# Side-chain changes in an antibody Fv against the Pescadillo BRCT domain

The surface covered by this Fv is a helix and its neighbouring loops on the BRCT domain of the Pescadillo homolog from Leishmania major. It mixes nonpolar side chains with lysine and arginine. All structures and binding effects here were computed, not measured.

Target sequence: KVRELFRGLTFFISREVPAKHFALVINACGGRVATDYVPSNITHVVVDRPALPPGMKKHDQLEYVQPQYIFDCLNARLVLPVTGYRI

Starting Fv: VH: QVQLVQSGAEVKKPGASVKVSCKASGYDIEEEQLNWMRQAPGQGLEWMGWIIQAFDLITYADKFQGRVTFTLDTSISTAYMELSRLRSDDTAVYYCARSDYDDDYYEEIIKIWGQGTLVTVSS VL: DVVMTQSPLSLPVTLGQPASISCRSSQSLLFTDGKNYLHWYLQKPGQSPQLLIYLASNRFSGVPDRFSGSGSGTDFTLKISRVEAEDVGVYYCMQSLHYPLTFGQGTKLEIK

The predicted pose of the binder on its target:
């Protein structure tokens, strides 16, 4: 069921990423979008650049992925391996 | 200004189908979450599901799965809810309601409701 | 399904006096993102529902500041500091965290 595709996943969308359609798709597919960068509360960070934004500290438990990951997962109807989408 | 204008009241017999329309004005209906609810006479509200046409995403409440279909005709900005195999307990006012995205909370919040369409199912 | 239980179901109030409506959910509506997925609607006589409060405590645009929402987890409250004649109708809480989306039974506010 696509509405549970992102069940259990919480995304933080970097402020530089235009969030509306990504957030809509994430929410529609059972995921959630965090309002704050709190690593213990999130699973994925969506960043459209090779380097993290200033002030954003990388945490090994989080996946840092390009925005295209979200739509590719939707189109495939499954949570794809993050290899190839990592920044 | 976004408005949702629904089709007029209908009277149906058990076993028939009904198709309620919901015409949006002043906005692009396909990119937002459009919900359908119903309210039996003298009773509370019941959620039936939603559709986001732009991404081919549809969710039906399990209770209605197999009897309800949501569609959009984007050329006339009109959404449809079709409910089949009607029973007397399907008598209700049916509402379309659209969500708007809240930038502060990254959530679609149900904000704008159509005026409702009474569907009466009687023998 | 998440059961939403409102109290009271009937609420006669004198004009100008405060009113309070309780909503309890059978499951927590506080998610790990810090949001409470609880919303309040008013359905005035002969009208469709209108949004008052979203995400437990946020007043929707155009809603008078005499309306306020509070609570977290499973217990939520809608308060009206001074009831006016235009506040008559049925108040519903609704949760949007768990499918299917579910509403409370409604609280009918009347002027006595």
């Amino acid at each position: 069921k696509v509405r549970e595709l992102f069940r259990g996943l919480t995304f933080f969308i970097s402020r530089e990423v235009p969030a509306k359609h990504f957030a809509l798709v994430i929410n529609a597919c059972g995921g959630r979008v965090a309002t704050d960068y709190v690593p213990s509360n999130i699973t994925h960070v969506v960043v459209d650049r090779p380097a993290l934004p200033p002030g954003m500290k990388k945490h090994d438990q989080l996946e840092y992925v390009q925005p295209q990951y979200i739509f590719d997962c939707l189109n495939a109807r499954l949570v794809l391996p993050v290899t190839g989408y990592r920044i | 200004q976004v408005q949702l204008v629904q089709s007029g009241a209908e009277v149906k017999k058990p076993g028939a189908s009904v198709k309620v329309s919901c015409k949006a004005s002043g906005y692009d209906i396909e990119e937002e979450q459009l919900n359908w609810m119903r309210q039996a006479p003298g009773q509370g509200l019941e959620w039936m599901g939603w559709i986001i046409q732009a991404f081919d995403l549809i969710t039906y409440a399990d209770k209605f799965q197999g009897r309800v279909t949501f569609t959009l005709d984007t050329s006339i900005s009109t959404a449809y809810m079709e409910l089949s195999r009607l029973r007397s307990d399907d008598t209700a006012v049916y509402y379309c309601a659209r969500s708007d995205y809240d930038d502060d909370y990254y959530e679609e919040i149900i904000k704008i409701w159509g005026q409702g369409t009474l569907v009466t199912v009687s023998s | 399904d998440v059961v939403m239980t409102q109290s009271p179901l009937s609420l006669p109030v004198t004009l100008g006096q405060p009113a309070s409506i309780s909503c309890r959910s059978s499951q927590s509506l506080l998610f790990t993102d810090g949001k409470n997925y609880l919303h309040w609607y008013l359905q005035k006589p002969g009208q469709s529902p209108q949004l008052l409060i979203y995400l437990a405590s946020n007043r929707f645009s155009g809603v008078p500041d005499r309306f306020s929402g509070s609570g977290s987890g499973t217990d939520f409250t809608l308060k009206i500091s001074r009831v006016e004649a235009e506040d008559v109708g049925v108040y519903y809480c609704m949760q949007s965290l768990h499918y299917p989306l579910t509403f409370g039974q409604g609280t009918k506010l009347e002027i006595k």

Binder residues carry HC (heavy chain) or LC (light chain), and numbering is sequential along each chain. The baseline is the best design so far.

## Step 1: HC F55→K + LC F31→Y

The model expected binding to fall sharply with this pair. HC F55 in CDR-H2 had rested against target L24, V25 and F71, and LC F31 in CDR-L1 against target R32. The variant could not be placed reliably. A charge in that greasy patch was a plausible cause, though neither change was tested alone.

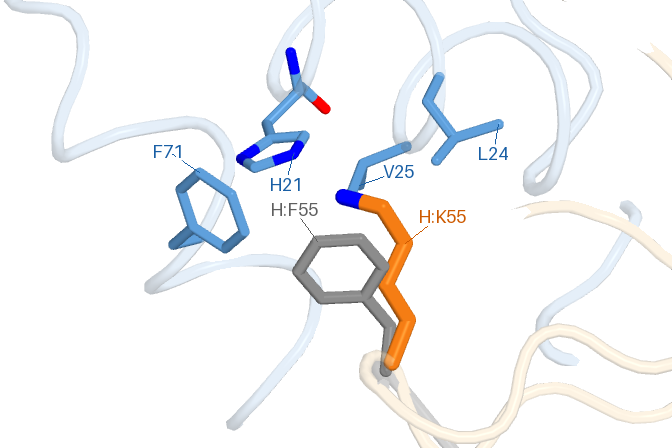
HC F55→K overlaid on the earlier pose, with the old side chain gray, the new one orange and target H21, L24, V25 and F71 blue. Dashes in these pictures mark polar contacts in a single prediction; the text counts only contacts that most of the models share.

## Step 2: HC Y101→L

Predicted affinity worsened greatly with HC Y101→L. The CDR-H3 tyrosine had lain over K20 and A23 of the target helix, and leucine gave no dependable pose. It probably could not cover what the broad ring had.

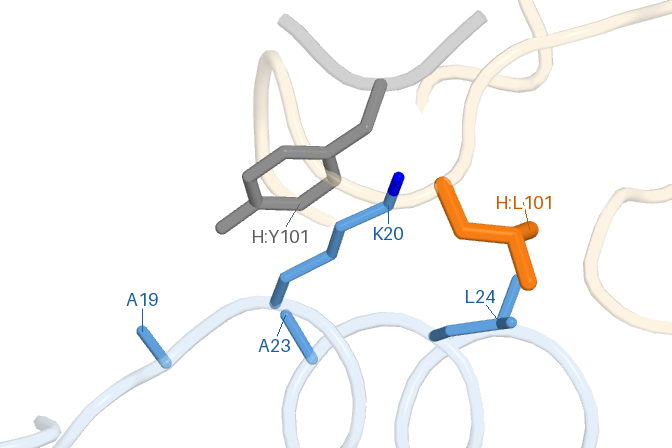
HC Y101→L overlaid on the earlier pose, beside target A19, K20, A23 and L24.

## Step 3: HC D56→I

Given HC D56→I, the variant was expected to bind far less well than the baseline. This CDR-H2 aspartate had only grazed target R77, and the new binding mode was uncertain, so the contacts did not explain so large a loss.

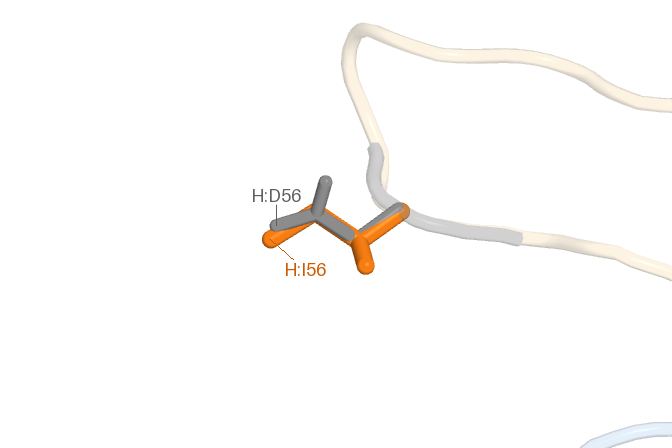
HC D56→I overlaid on the earlier pose.

## Step 4: HC F55→M

In the prediction, HC F55→M seemed to hurt binding. Methionine kept the position nonpolar, but no convincing complex emerged. Target L24, V25 and F71 may suit a rigid ring better than a flexible chain.

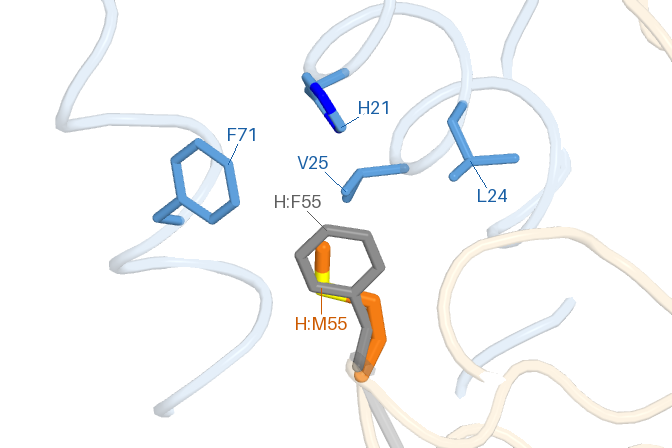
HC F55→M among target H21, L24, V25 and F71.

## Step 5: LC K35→R

LC K35→R was predicted to leave affinity about the same, and the baseline stood. Both residues hydrogen-bonded from CDR-L1 to the backbone of target V33, suggesting that either long donor could serve.

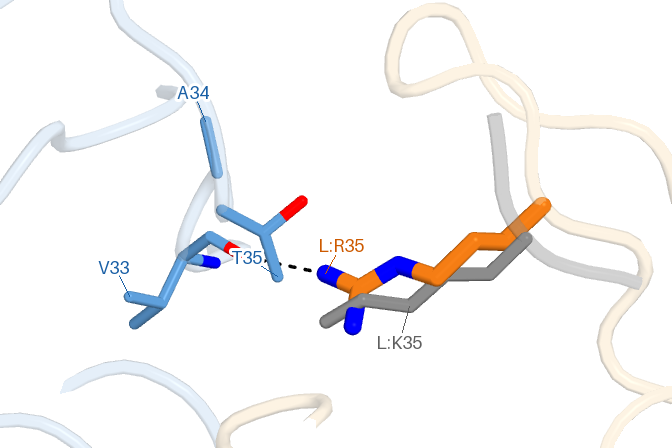
LC K35→R beside target V33, A34 and T35.

## Step 6: HC W50→G

For HC W50→G, the model expected a steep drop in binding. The CDR-H2 tryptophan had covered target A28, and the glycine variant had no trustworthy pose. Removing the whole side chain likely left a hollow or loosened the loop.

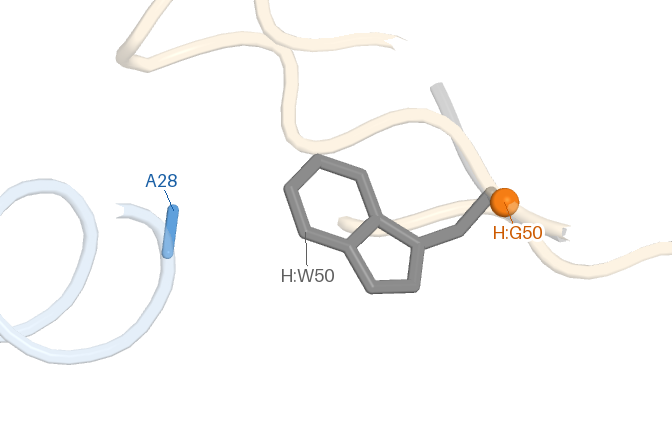
HC W50→G overlaid on the earlier pose, near target A28.

## Step 7: LC Y99→F

Predicted affinity improved with LC Y99→F, which entered the baseline. Both CDR-L3 rings leaned on target R3, so the hydroxyl appeared dispensable. Elsewhere, HC L57 gained contact with target V25, and LC S96 a backbone hydrogen bond to target R32, perhaps through a small shift in fit.

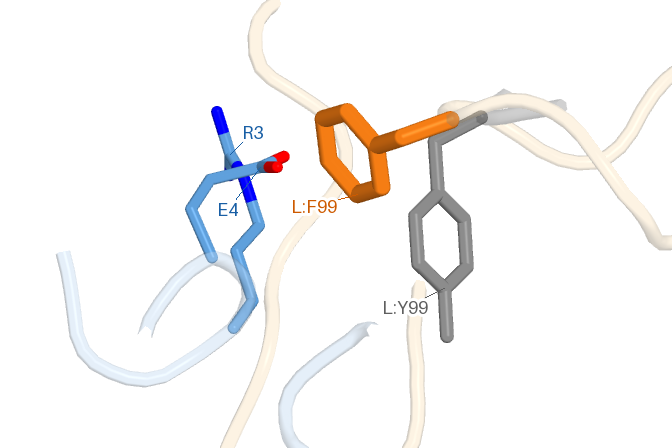
LC Y99→F beside target R3 and E4.

## Step 8: HC E107→I

With HC E107→I, binding was expected to fall far short of the baseline. This CDR-H3 glutamate had made a hydrogen bond to target N27 and a salt bridge with target R32. An isoleucine side chain can do neither, which may be why the pose became uncertain.

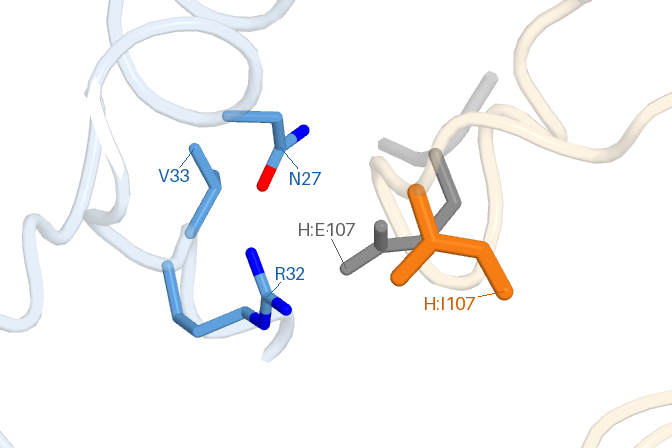
HC E107→I near target N27, R32 and V33.

## Step 9: LC F31→H

LC F31→H seemed to help modelled binding and was carried forward. Histidine lay against target R32 just as phenylalanine had. A smaller, more polar ring may suit that charged neighbour, but the contacts did not show why.

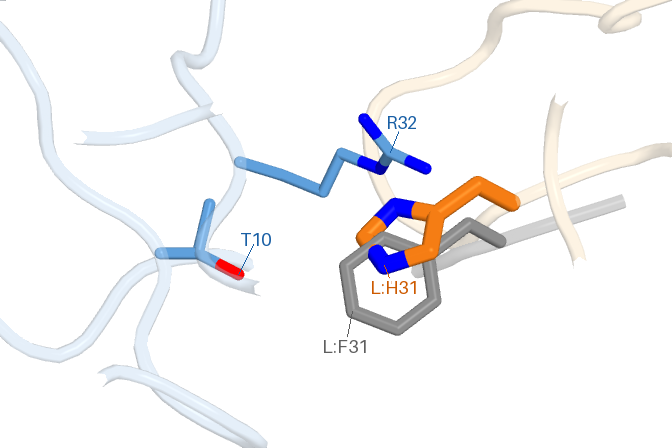
LC F31→H beside target T10 and R32.

## Step 10: HC I52→M + LC Y37→D

This pair was predicted to lower affinity greatly. HC I52 in CDR-H2 had touched target L24, and LC Y37 in CDR-L1 had flanked target R32. The model could not settle on a pose. Lost packing at either site could have been responsible, even though aspartate offered arginine an opposite charge.

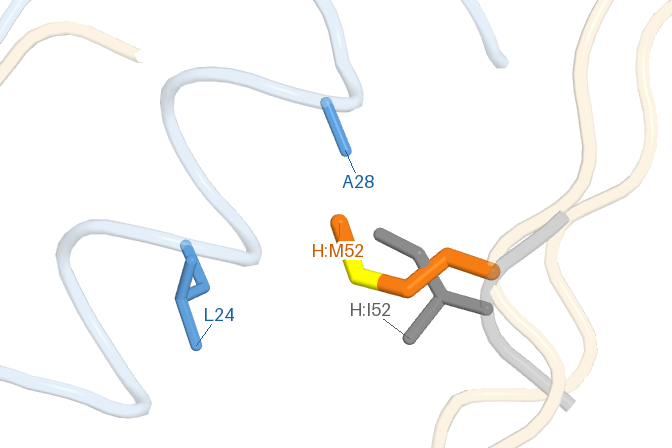
HC I52→M near target L24 and A28.

## Step 11: HC F55→Y + LC K35→R

The model expected binding to fall with these changes. HC Y55 stayed against target L24, V25 and F71 and traded packing on target H21 for a hydrogen bond, while LC R35 kept the bond to target V33. Target R32 gained a salt bridge with HC E107 but lost its bond to LC S96. Since the arginine alone had been neutral, the hydroxyl at a nonpolar patch was the likelier cost.

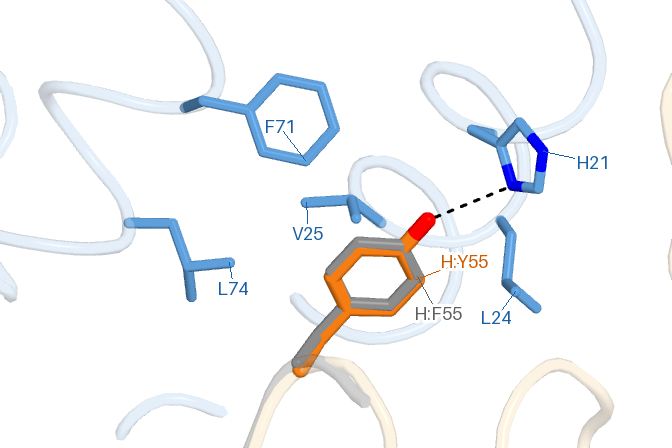
HC F55→Y among target H21, L24, V25, F71 and L74.

## Step 12: HC L57→I + LC T32→N

Computed affinity worsened greatly with this pair. HC L57 in CDR-H2 had reached target V2, C29 and L74, whereas isoleucine met target A28 and L74. In CDR-L1, the backbone hydrogen bond from LC T32 to target N41 gave way to glancing contact with target T10 and N41. Either the altered branching or the lost bond could have mattered.

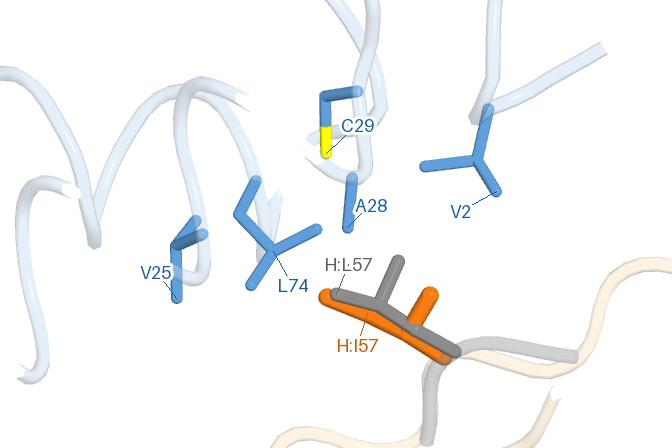
HC L57→I among target V2, V25, A28, C29 and L74.

## Step 13: HC T59→A + LC F99→Y

Given both changes, the variant was expected to trail the baseline in binding. HC T59 in CDR-H2 and LC F99 had both pressed on target R3, which their replacements only brushed. HC F55 picked up target L74, but the HC D56 salt bridge to target R77 and the LC S96 bond to target R32 disappeared. This agreed with step 7, leaving the alanine's share unknown.

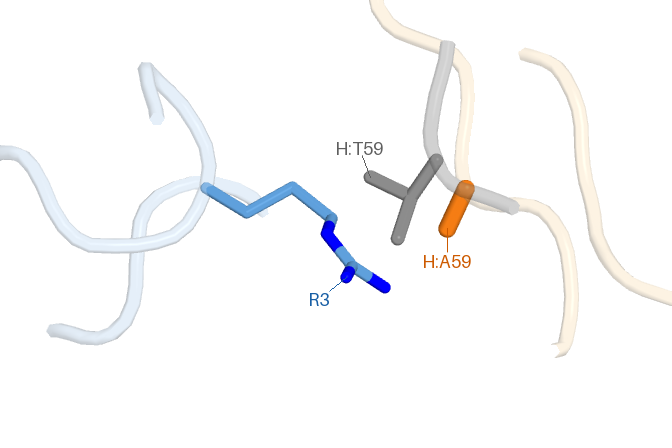
HC T59→A beside target R3.

## Step 14: HC Y101→L + LC T32→N

Together these seemed to hurt predicted binding badly. HC L101 kept target A23 but lost target K20, and LC N32 lacked the backbone bond to target N41. A new hydrogen bond from LC Y37 to target R32 evidently did not compensate. The leucine's reduced coverage fitted step 2.

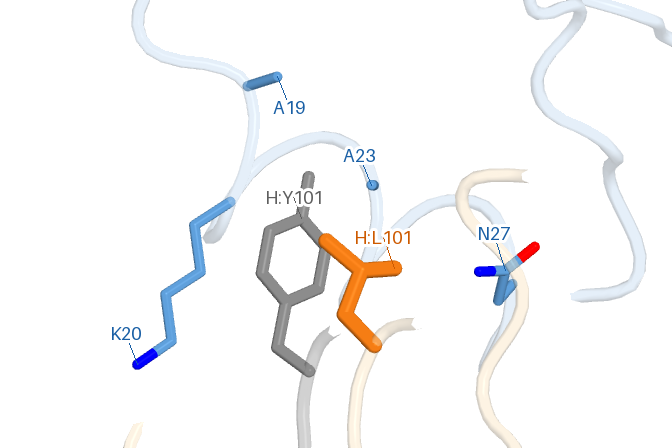
HC Y101→L near target A19, K20, A23 and N27.

## Step 15: HC E108→A + LC Y37→F

This variant was computed to have much lower affinity. HC E108 in CDR-H3 had lain along target L24, and LC Y37 along target R32. No reliable pose remained, and the effects of the shortened side chain and the missing hydroxyl could not be separated.

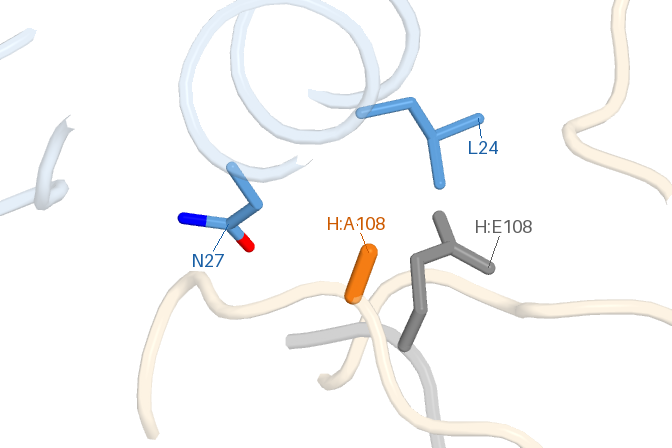
HC E108→A near target L24 and N27.

## Step 16: LC L101→F

For LC L101→F, the model expected weaker binding. Neither residue at this CDR-L3 position touched the target consistently, yet HC T59 lost contact with target R3. The extra bulk may have acted indirectly by nudging neighbouring loops.

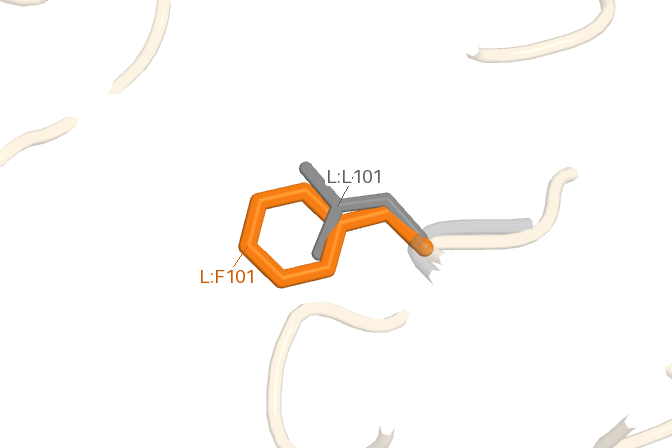
A close-up of LC L101→F.

## Step 17: LC D33→F + LC K35→R

Predicted affinity improved with this pair, and both changes were kept. LC D33 in CDR-L1 had touched only target A34, while phenylalanine spread across target T10, R32, V33, A34 and N41. LC R35 still bonded to the target V33 backbone. HC E107 gained a salt bridge with target R32, and LC T32 lost its bond to target N41. Given step 5, the ring's wider coverage was the likely benefit, although it was never tested alone.

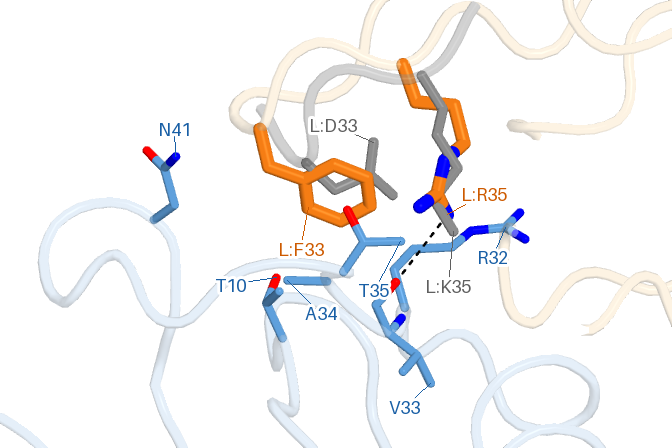
LC D33→F + LC K35→R with target T10, R32, V33, A34, T35 and N41.

## The final design

The best design carried LC F31→H + LC D33→F + LC K35→R + LC Y99→F, with HC unchanged. It was predicted to bind far better than the start, with a confidently modelled interface.

Final Fv: VH: QVQLVQSGAEVKKPGASVKVSCKASGYDIEEEQLNWMRQAPGQGLEWMGWIIQAFDLITYADKFQGRVTFTLDTSISTAYMELSRLRSDDTAVYYCARSDYDDDYYEEIIKIWGQGTLVTVSS VL: DVVMTQSPLSLPVTLGQPASISCRSSQSLLHTFGRNYLHWYLQKPGQSPQLLIYLASNRFSGVPDRFSGSGSGTDFTLKISRVEAEDVGVYYCMQSLHFPLTFGQGTKLEIK

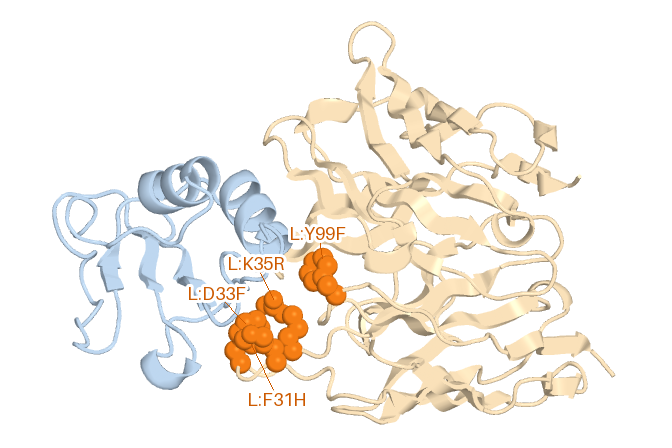
The final complex, with the target pale blue, the binder pale orange and side chains that differ from the start as orange spheres.

## What this target wants

On the target helix, the predictions favored large rings: HC W50 over target A28, HC F55 against target L24, V25 and F71, and HC Y101 across target K20 and A23. They also preferred acids to isoleucine at HC D56 and HC E107, facing target R77 and R32.

On the target loops, they favored LC H31 beside target R32, LC F99 against target R3, and probably a broad ring at LC F33. Either lysine or arginine at LC 35 could reach the target V33 backbone.

The predictions argued against shrinking the HC rings, replacing HC F55 with a charged, flexible or hydroxyl-bearing side chain, or enlarging LC L101. They also supported keeping HC I52, HC L57, HC T59, HC E108, LC T32 and LC Y37, though that evidence came only from paired changes.